Scientist: How does an antibody grip a site that mixes greasy helix faces, charged side chains and the exposed backbone of strands and loops? That is the problem on this acyl-CoA thioesterase from Ignavibacteriales.

The target sequence is: MSEQKFSRFRSEITVRPDDIDVNNHVHFTKYLDYVLAARYMQMREFYKMSMEEFWKRDLTWVVSDLKISFKRELRLEDVAVVETGVNSYNGAQCLVDFIIYKKDGMKVAAEGHFNYTMLSLKSGRPVRLPEDIIQMYSI

The starting Fv is: VH: EVQLVESGGGVVQPGRSLRLSCAASGFSFDLLSQHWVRQAPGRGLEWVAVINLFGTETHYVDSVKGRFTISRDNSKNTLYLQMNSLRAEDTAVYFCASDITDFFVILKYWGQGTLVTVSS VL: DIQMTQSPSSLSASVGDRVTITCRASQSIGYFLNWYQQKPGKAPNLLIFAANMLLSGVPSRFSGSGSGTEFTLTISSLQPEDFAAYYCLQGAGGPSTFGQGTRLEIK

Structure prediction before any mutation:
Amino acid sequence: MSEQKFSRFRSEITVRPDDIDVNNHVHFTKYLDYVLAARYMQMREFYKMSMEEFWKRDLTWVVSDLKISFKRELRLEDVAVVETGVNSYNGAQCLVDFIIYKKDGMKVAAEGHFNYTMLSLKSGRPVRLPEDIIQMYSI
Amino acid sequence: EVQLVESGGGVVQPGRSLRLSCAASGFSFDLLSQHWVRQAPGRGLEWVAVINLFGTETHYVDSVKGRFTISRDNSKNTLYLQMNSLRAEDTAVYFCASDITDFFVILKYWGQGTLVTVSS
Amino acid sequence: DIQMTQSPSSLSASVGDRVTITCRASQSIGYFLNWYQQKPGKAPNLLIFAANMLLSGVPSRFSGSGSGTEFTLTISSLQPEDFAAYYCLQGAGGPSTFGQGTRLEIK
């Protein structure tokens, strides 16, 4: 078994008024949006391989499944700190772990993982992760 | 080959209902958000509705809220639009379209459309 | 809702001309702006996404630029097959919205 190491990165996401229900709680469906926004920024900043670079290669990433555990509510006054890191990859899929913290005190608000599936823009079907991409994301 | 085929269009009286279907094949429909876009005769494009890949989140243009319901059946690779309380201004060609992104909207795959005519 | 204002609404041009179509957003949409071409009786075709990303297979005479609130589509040397309707679509947030379209006609 090959031992691959992957870095973990953190990004801040500001809670927006549109994310809040009538009780000043972030709707649970927005937590995934925060994770994906953070991952998008981390790809650009830390991996130097932005989503736009994948699109130039006729490739895109889409979420294929998700598990999330909610620990604490986020509110309008909160800043979310989203930590992500690659756990593993297999074929066309990349398993990504995440933790969402409340910045004040760094307490866990939510955690879990999701799979990104790489699709060809031409065929619309899953394609095997290119070796150069795997190497780029390894430590 | 990517294919999206709409069906269910026709001529109906105001106040009646229609259900549109969009059959998908040749791509990973179940991994993508799906949209309805319409075009009135001689007019421009109007976005109508979206449903995410899980079917848990939907959004509509204001003019159809409360009357139209978007749904999907991933086991059949099919998108639906239930259109109730139809009005003359709903007369249009209705397209289904697939979004290639998770949290932005880039509609890459399109059907050829089905005509809905609402007239008395 | 984010309003998209597209200009001009129609344009007459000759083969070989350079043409420019503009879309303006009522609020910043970053670079999340797409351009479509539509021929009569057909579905729209994506030309450019994310403001300036040319879709594979689209001729290089098409280009897009802009960010924030103002975007342009440019055709550098018009060909007979380019006479069509053109639409922008904002994909940044809320309900997505199209510009009203530009009909490009042969002079």

Colleague: It has to cover nonpolar surface without stranding polar groups. All binding effects here are predictions from scoring modelled interfaces, not measurements. Numbering runs sequentially along each chain, and each mutant is compared with the parent sequence, the best design so far.

Scientist: What does heavy S28R do? The serine hydrogen-bonds to target G124, including backbone to backbone.

Colleague: It is predicted to weaken binding greatly, and the model cannot place the mutant reliably. Arginine's bulk and charge may be unwelcome near target R125.

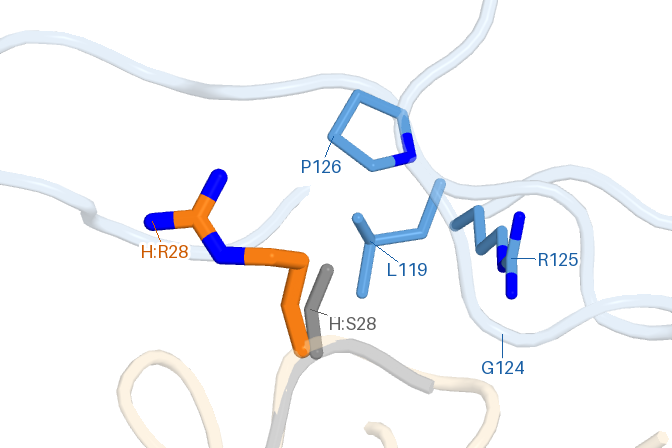
Heavy S28R, overlaid on the parent's pose by target G124 and R125, with the old side chain gray, the new orange and the target blue. Throughout, dashed lines are the polar contacts of just the one model drawn; the discussion ignores those that don't recur across predictions.

Scientist: And heavy D102I/F104L/K108R? D102 hydrogen-bonds to the backbone of target V63, F104 rests on target Y40, and K108 bonds to the backbone of target L121.

Colleague: This mutant ranks far worse. Its placement is uncertain, and with three CDR-H3 contacts changed together, no single mutation can be blamed.

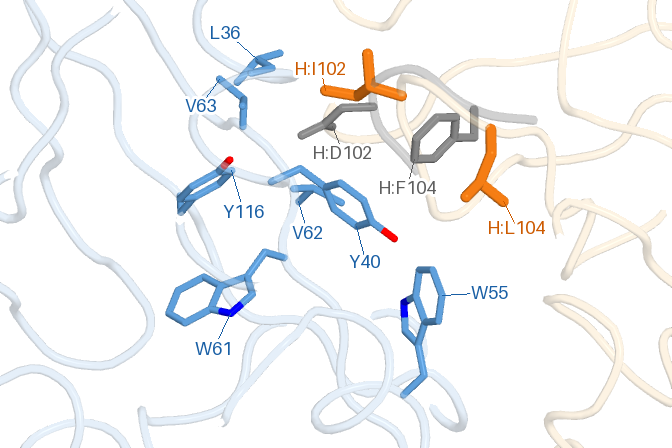
Heavy D102I/F104L near target Y40, V62 and V63.

Scientist: Light F32 only grazes target Y40. What about F32Y?

Colleague: Predicted binding is essentially unchanged. Tyrosine grazes Y40 too, so its hydroxyl apparently finds nothing useful to do.

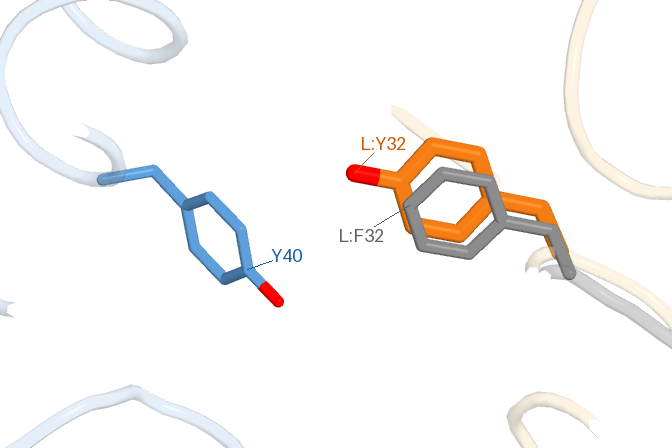
Light F32Y beside target Y40.

Scientist: Take heavy S28T/F103Y/F104I. S28 bonds to target G124, F103 lies against target L36, A37 and Y40, and F104 against Y40.

Colleague: Expect a weaker binder. T28 keeps its bonds and reaches target P126, Y103 keeps its neighbors, and I104 touches target W55 instead of Y40. Burying a hydroxyl at 103 could be costly, but the contacts don't settle the cause.

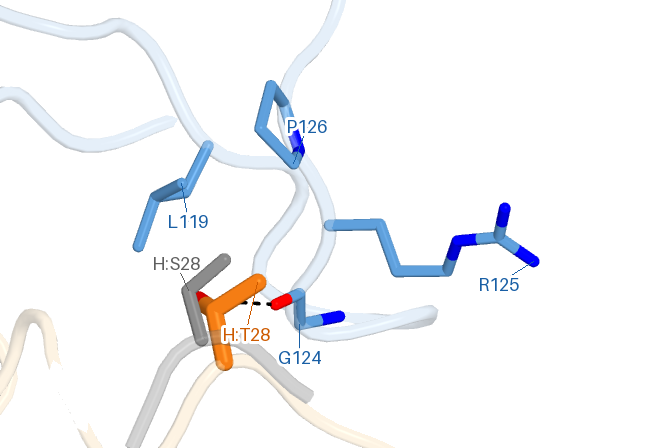
Heavy S28T near target G124 and P126.

Scientist: What of heavy Y109I? The tyrosine hydrogen-bonds to the backbone of target L121 and G124.

Colleague: It is predicted to bind much worse, with no dependable arrangement of the complex. Isoleucine lacks the reach and the hydroxyl, which probably leaves that loop unanchored.

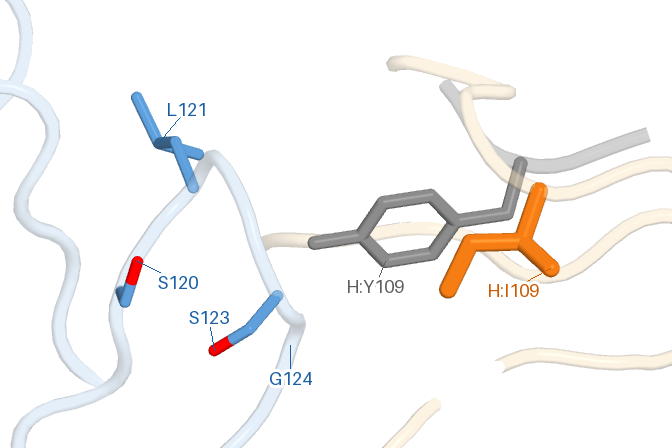
Heavy Y109I beside target L121 and G124.

Scientist: Consider heavy L32Y/K108T with light Y31W. L32 brushes target V62 and L119, K108 bonds to target L121, and Y31 hydrogen-bonds to target Y40, R44 and E52.

Colleague: Together they are expected to hurt badly, and no trustworthy structure emerges. Threonine may be too short to replace lysine, though either larger ring could also crowd the interface.

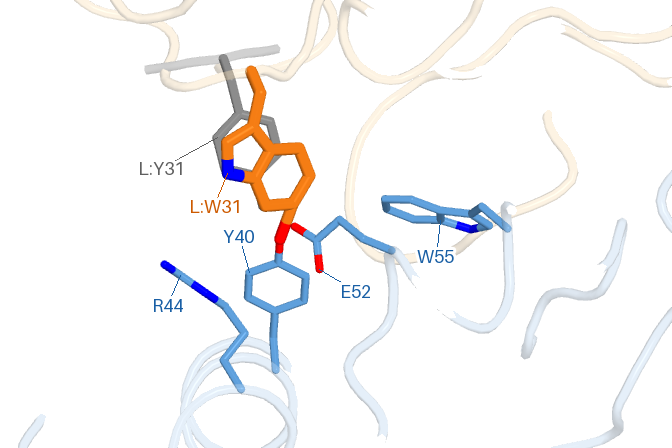
Light Y31W among target Y40, R44, E52 and W55.

Scientist: Heavy F27 sits against target G124. How does F27E fare?

Colleague: It ranks far worse, and its docking is unresolved. A carboxylate is probably a poor substitute for a ring that covers glycine and may also support CDR-H1.

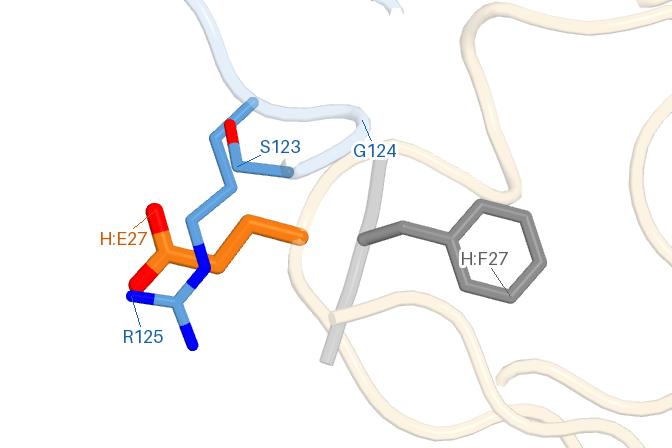
Heavy F27E, overlaid on the parent's pose by target S123, G124 and R125.

Scientist: And heavy L53N, where leucine hardly reaches target V63?

Colleague: That is predicted to strengthen binding, so it enters the parent sequence. Asparagine hydrogen-bonds to the V63 backbone, and neighboring heavy F54 settles onto target V63 and S64, although heavy S28 loses a bond to G124. An amide likely suits exposed strand backbone better than a hydrocarbon does.

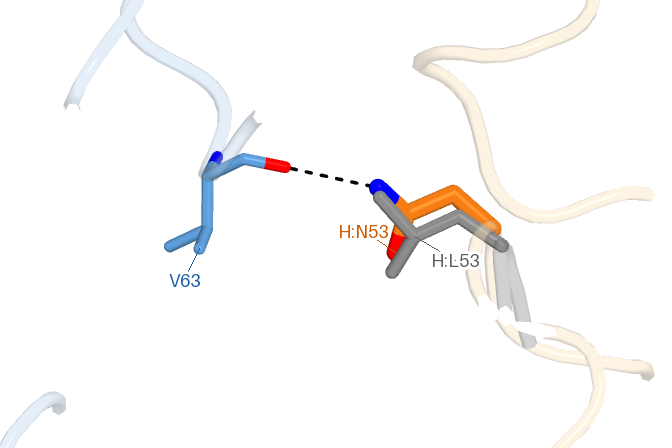
Heavy L53N beside target V63.

Scientist: Light Y31 now hydrogen-bonds to target Y40 and E52. What happens with Y31I?

Colleague: It ranks about level, so the parent stays. Isoleucine makes no lasting contact, while heavy T101 gains bonds to target T60 and W61 and other CDR-H3 contacts lapse. The tyrosine's bonds may be worth little, perhaps because water competes for them.

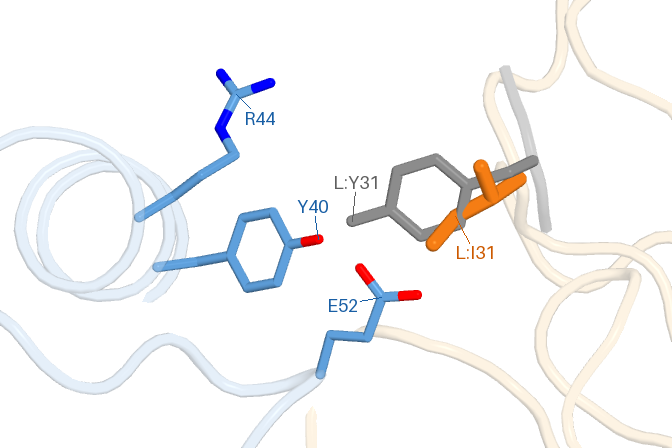
Light Y31I near target Y40, R44 and E52.

Scientist: How about heavy I100V/T101S with light M53I? I100 touches target L121 and bonds through its backbone to target T60, T101 touches target W55, and M53 covers W55 and target K56.

Colleague: This is expected to be a stronger binder, and all three carry forward. V100 keeps both contacts, S101 eases off W55, and light I53 adds target E52. Trimming CDR-H3 may let the helix seat better against the light chain, but the credit is shared.

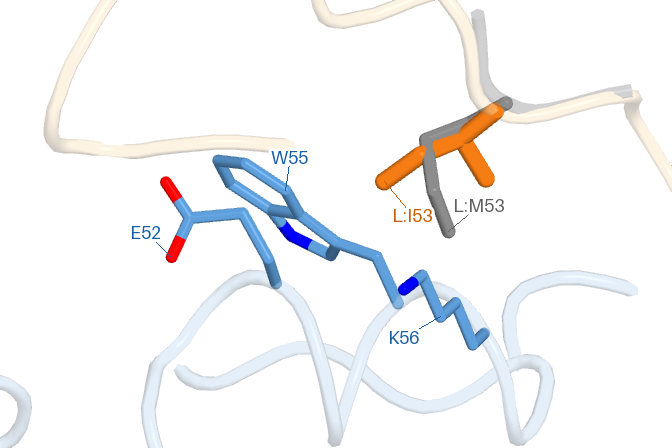
Light M53I against target E52, W55 and K56.

Scientist: What does light Y31M do, with the tyrosine still bonded to target Y40 and E52?

Colleague: The prediction hardly moves, and the parent is kept. Methionine finds no stable partner, again suggesting those bonds are dispensable.

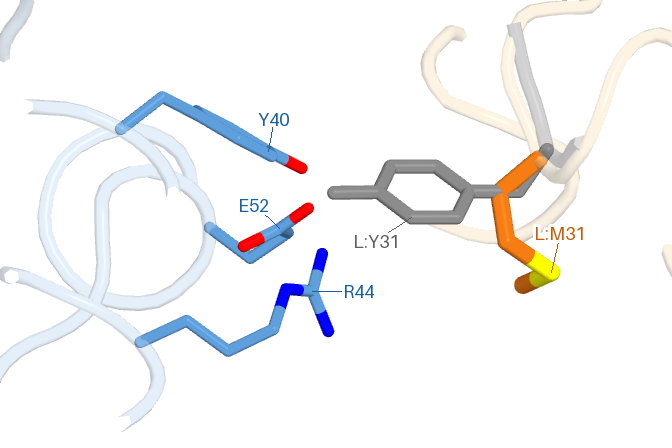
Light Y31M near target Y40, R44 and E52.

Scientist: Then heavy F27M/L31F/E57L? F27 touches target G124, L31 target S64 and T117, and E57 target T29.

Colleague: The set is predicted to weaken binding. F31 and L57 keep the same partners, while M27 only skims target S123 through R125. Losing the ring is a plausible cause, though it is not isolated here.

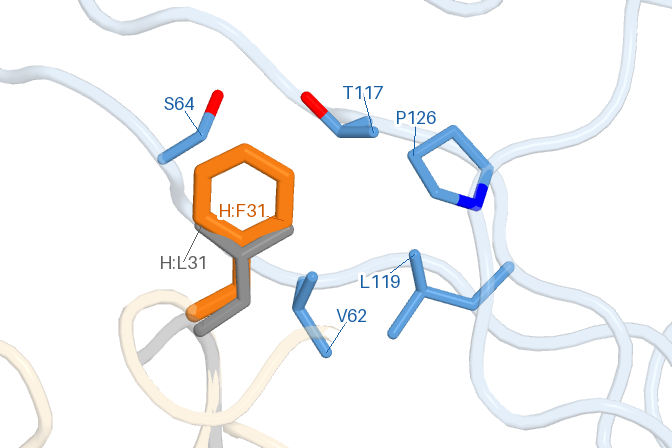
Heavy L31F by target S64 and T117.

Scientist: What about heavy D102A with light G30D/Y31I? D102 touches target V62 and bonds to the V63 backbone, G30 has no steady partner, and Y31 bonds to target Y40 and E52.

Colleague: The mutant is predicted to bind better and becomes the parent sequence. A102 pairs backbone to backbone with target W61, light D30 forms a salt bridge with target R44, and light I31 touches E52. Heavy F103 gains target R39, M43 and Y116. Since Y31I alone was neutral earlier, the gain probably comes from removing an acid among valines, adding one beside arginine, or both.

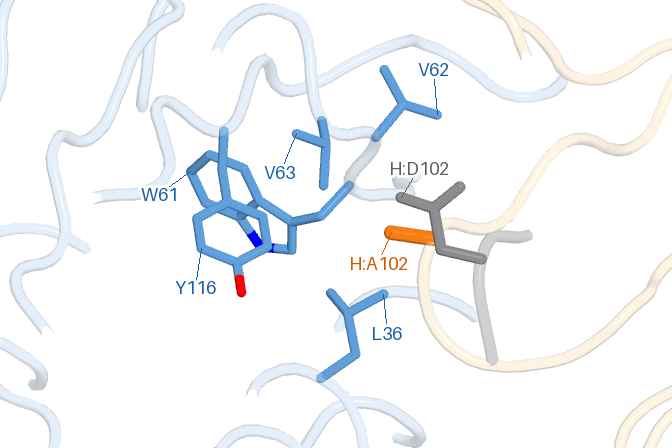
Heavy D102A by target W61, V62 and V63.

Scientist: Heavy F104 now leans on target W55. And F104W?

Colleague: It ranks much the same and is not adopted. Tryptophan lies on target Y40 instead, and heavy A102 loses its bond to W61, so the larger ring seems merely to trade contacts.

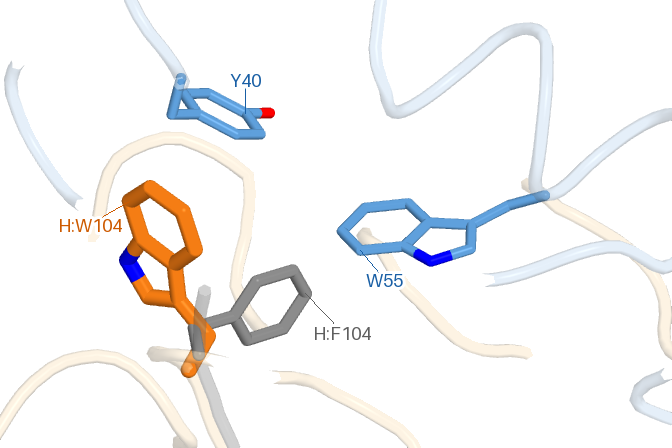
Heavy F104W with target Y40 and W55.

Scientist: Take heavy S28H/A102M with light I31N. S28 and A102 pair with the backbone of target G124 and W61, respectively, and I31 touches target E52.

Colleague: These are expected to hurt. H28 adds contact with target R125 and P126, and N31 bonds to target R44 and E52. But M102 lacks the W61 bond, and heavy F103 loses R39 and M43. Methionine may push CDR-H3 outward, though the other mutations could contribute.

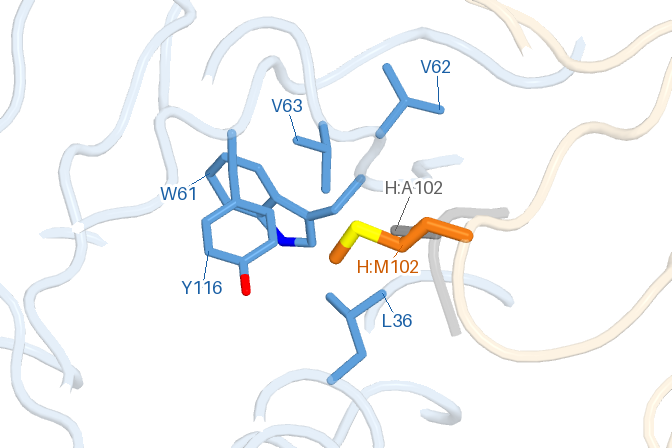
Heavy A102M by target W61, V62 and V63.

Scientist: And heavy G26H/F27W/N53V? G26 bonds through its backbone to target R125, F27 touches target G124, and N53 bonds to target V63.

Colleague: That ranks worse. H26 lies on G124, W27 on R125, and V53 scarcely meets V63. Heavy S28 swaps its backbone pairing for another bond to G124, and heavy Y109 loses hold of that glycine. Both crowding at the loop and the missing amide could matter.

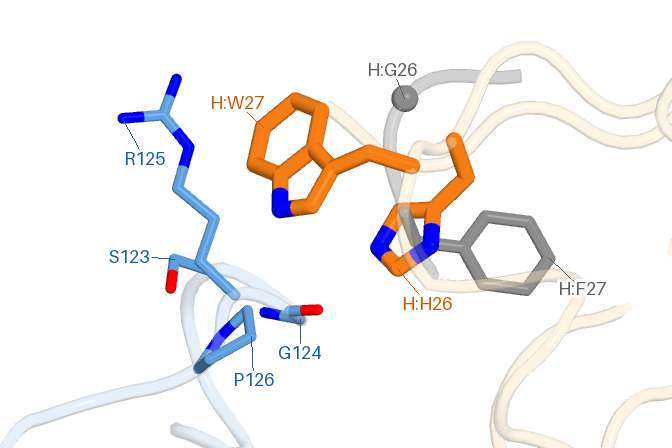
Heavy G26H/F27W along target S123, G124, R125 and P126.

Scientist: Which design comes out best overall?

Colleague: The one with heavy L53N/I100V/T101S/D102A and light G30D/Y31I/M53I. It is predicted to bind far better than the start, with a confidently modelled interface.

Its sequence is: VH: EVQLVESGGGVVQPGRSLRLSCAASGFSFDLLSQHWVRQAPGRGLEWVAVINNFGTETHYVDSVKGRFTISRDNSKNTLYLQMNSLRAEDTAVYFCASDVSAFFVILKYWGQGTLVTVSS VL: DIQMTQSPSSLSASVGDRVTITCRASQSIDIFLNWYQQKPGKAPNLLIFAANILLSGVPSRFSGSGSGTEFTLTISSLQPEDFAAYYCLQGAGGPSTFGQGTRLEIK

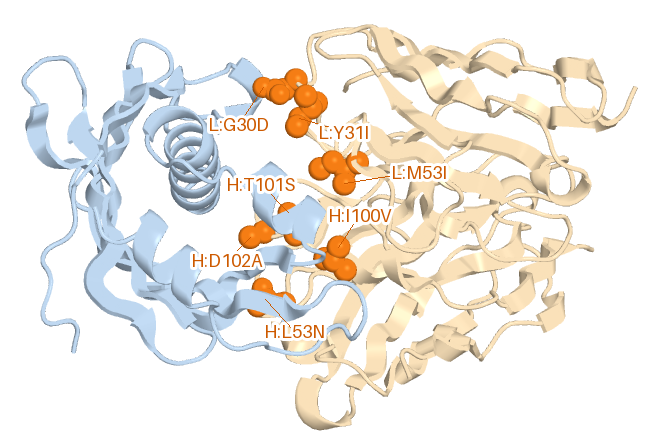
The final complex, with the target pale blue, the binder pale orange and side chains that differ from the start as orange spheres.

Scientist: So what does this target want from a binder?

Colleague: The predictions favor satisfying its exposed backbone. At the target loop from L121 to R125, keep heavy F27, a small residue at 28 and the hydrogen-bond donors K108 and Y109. Along the strand from T60 to L66, they favor an amide at heavy 53, with F54 beside it, and compact residues at heavy 100 to 102.

The helices take mostly nonpolar partners: heavy F103 among target L36, Y40 and M43, and heavy F104 and I106 with light F49 and I53 around target W55. An acid at light 30 complements target R44, although it only appears alongside other mutations. Light 31 tolerates several side chains.

Avoid arginine at heavy 28, glutamate at heavy 27 and loss of the tyrosine at heavy 109, and be wary of extra bulk in CDR-H1 or at heavy 102.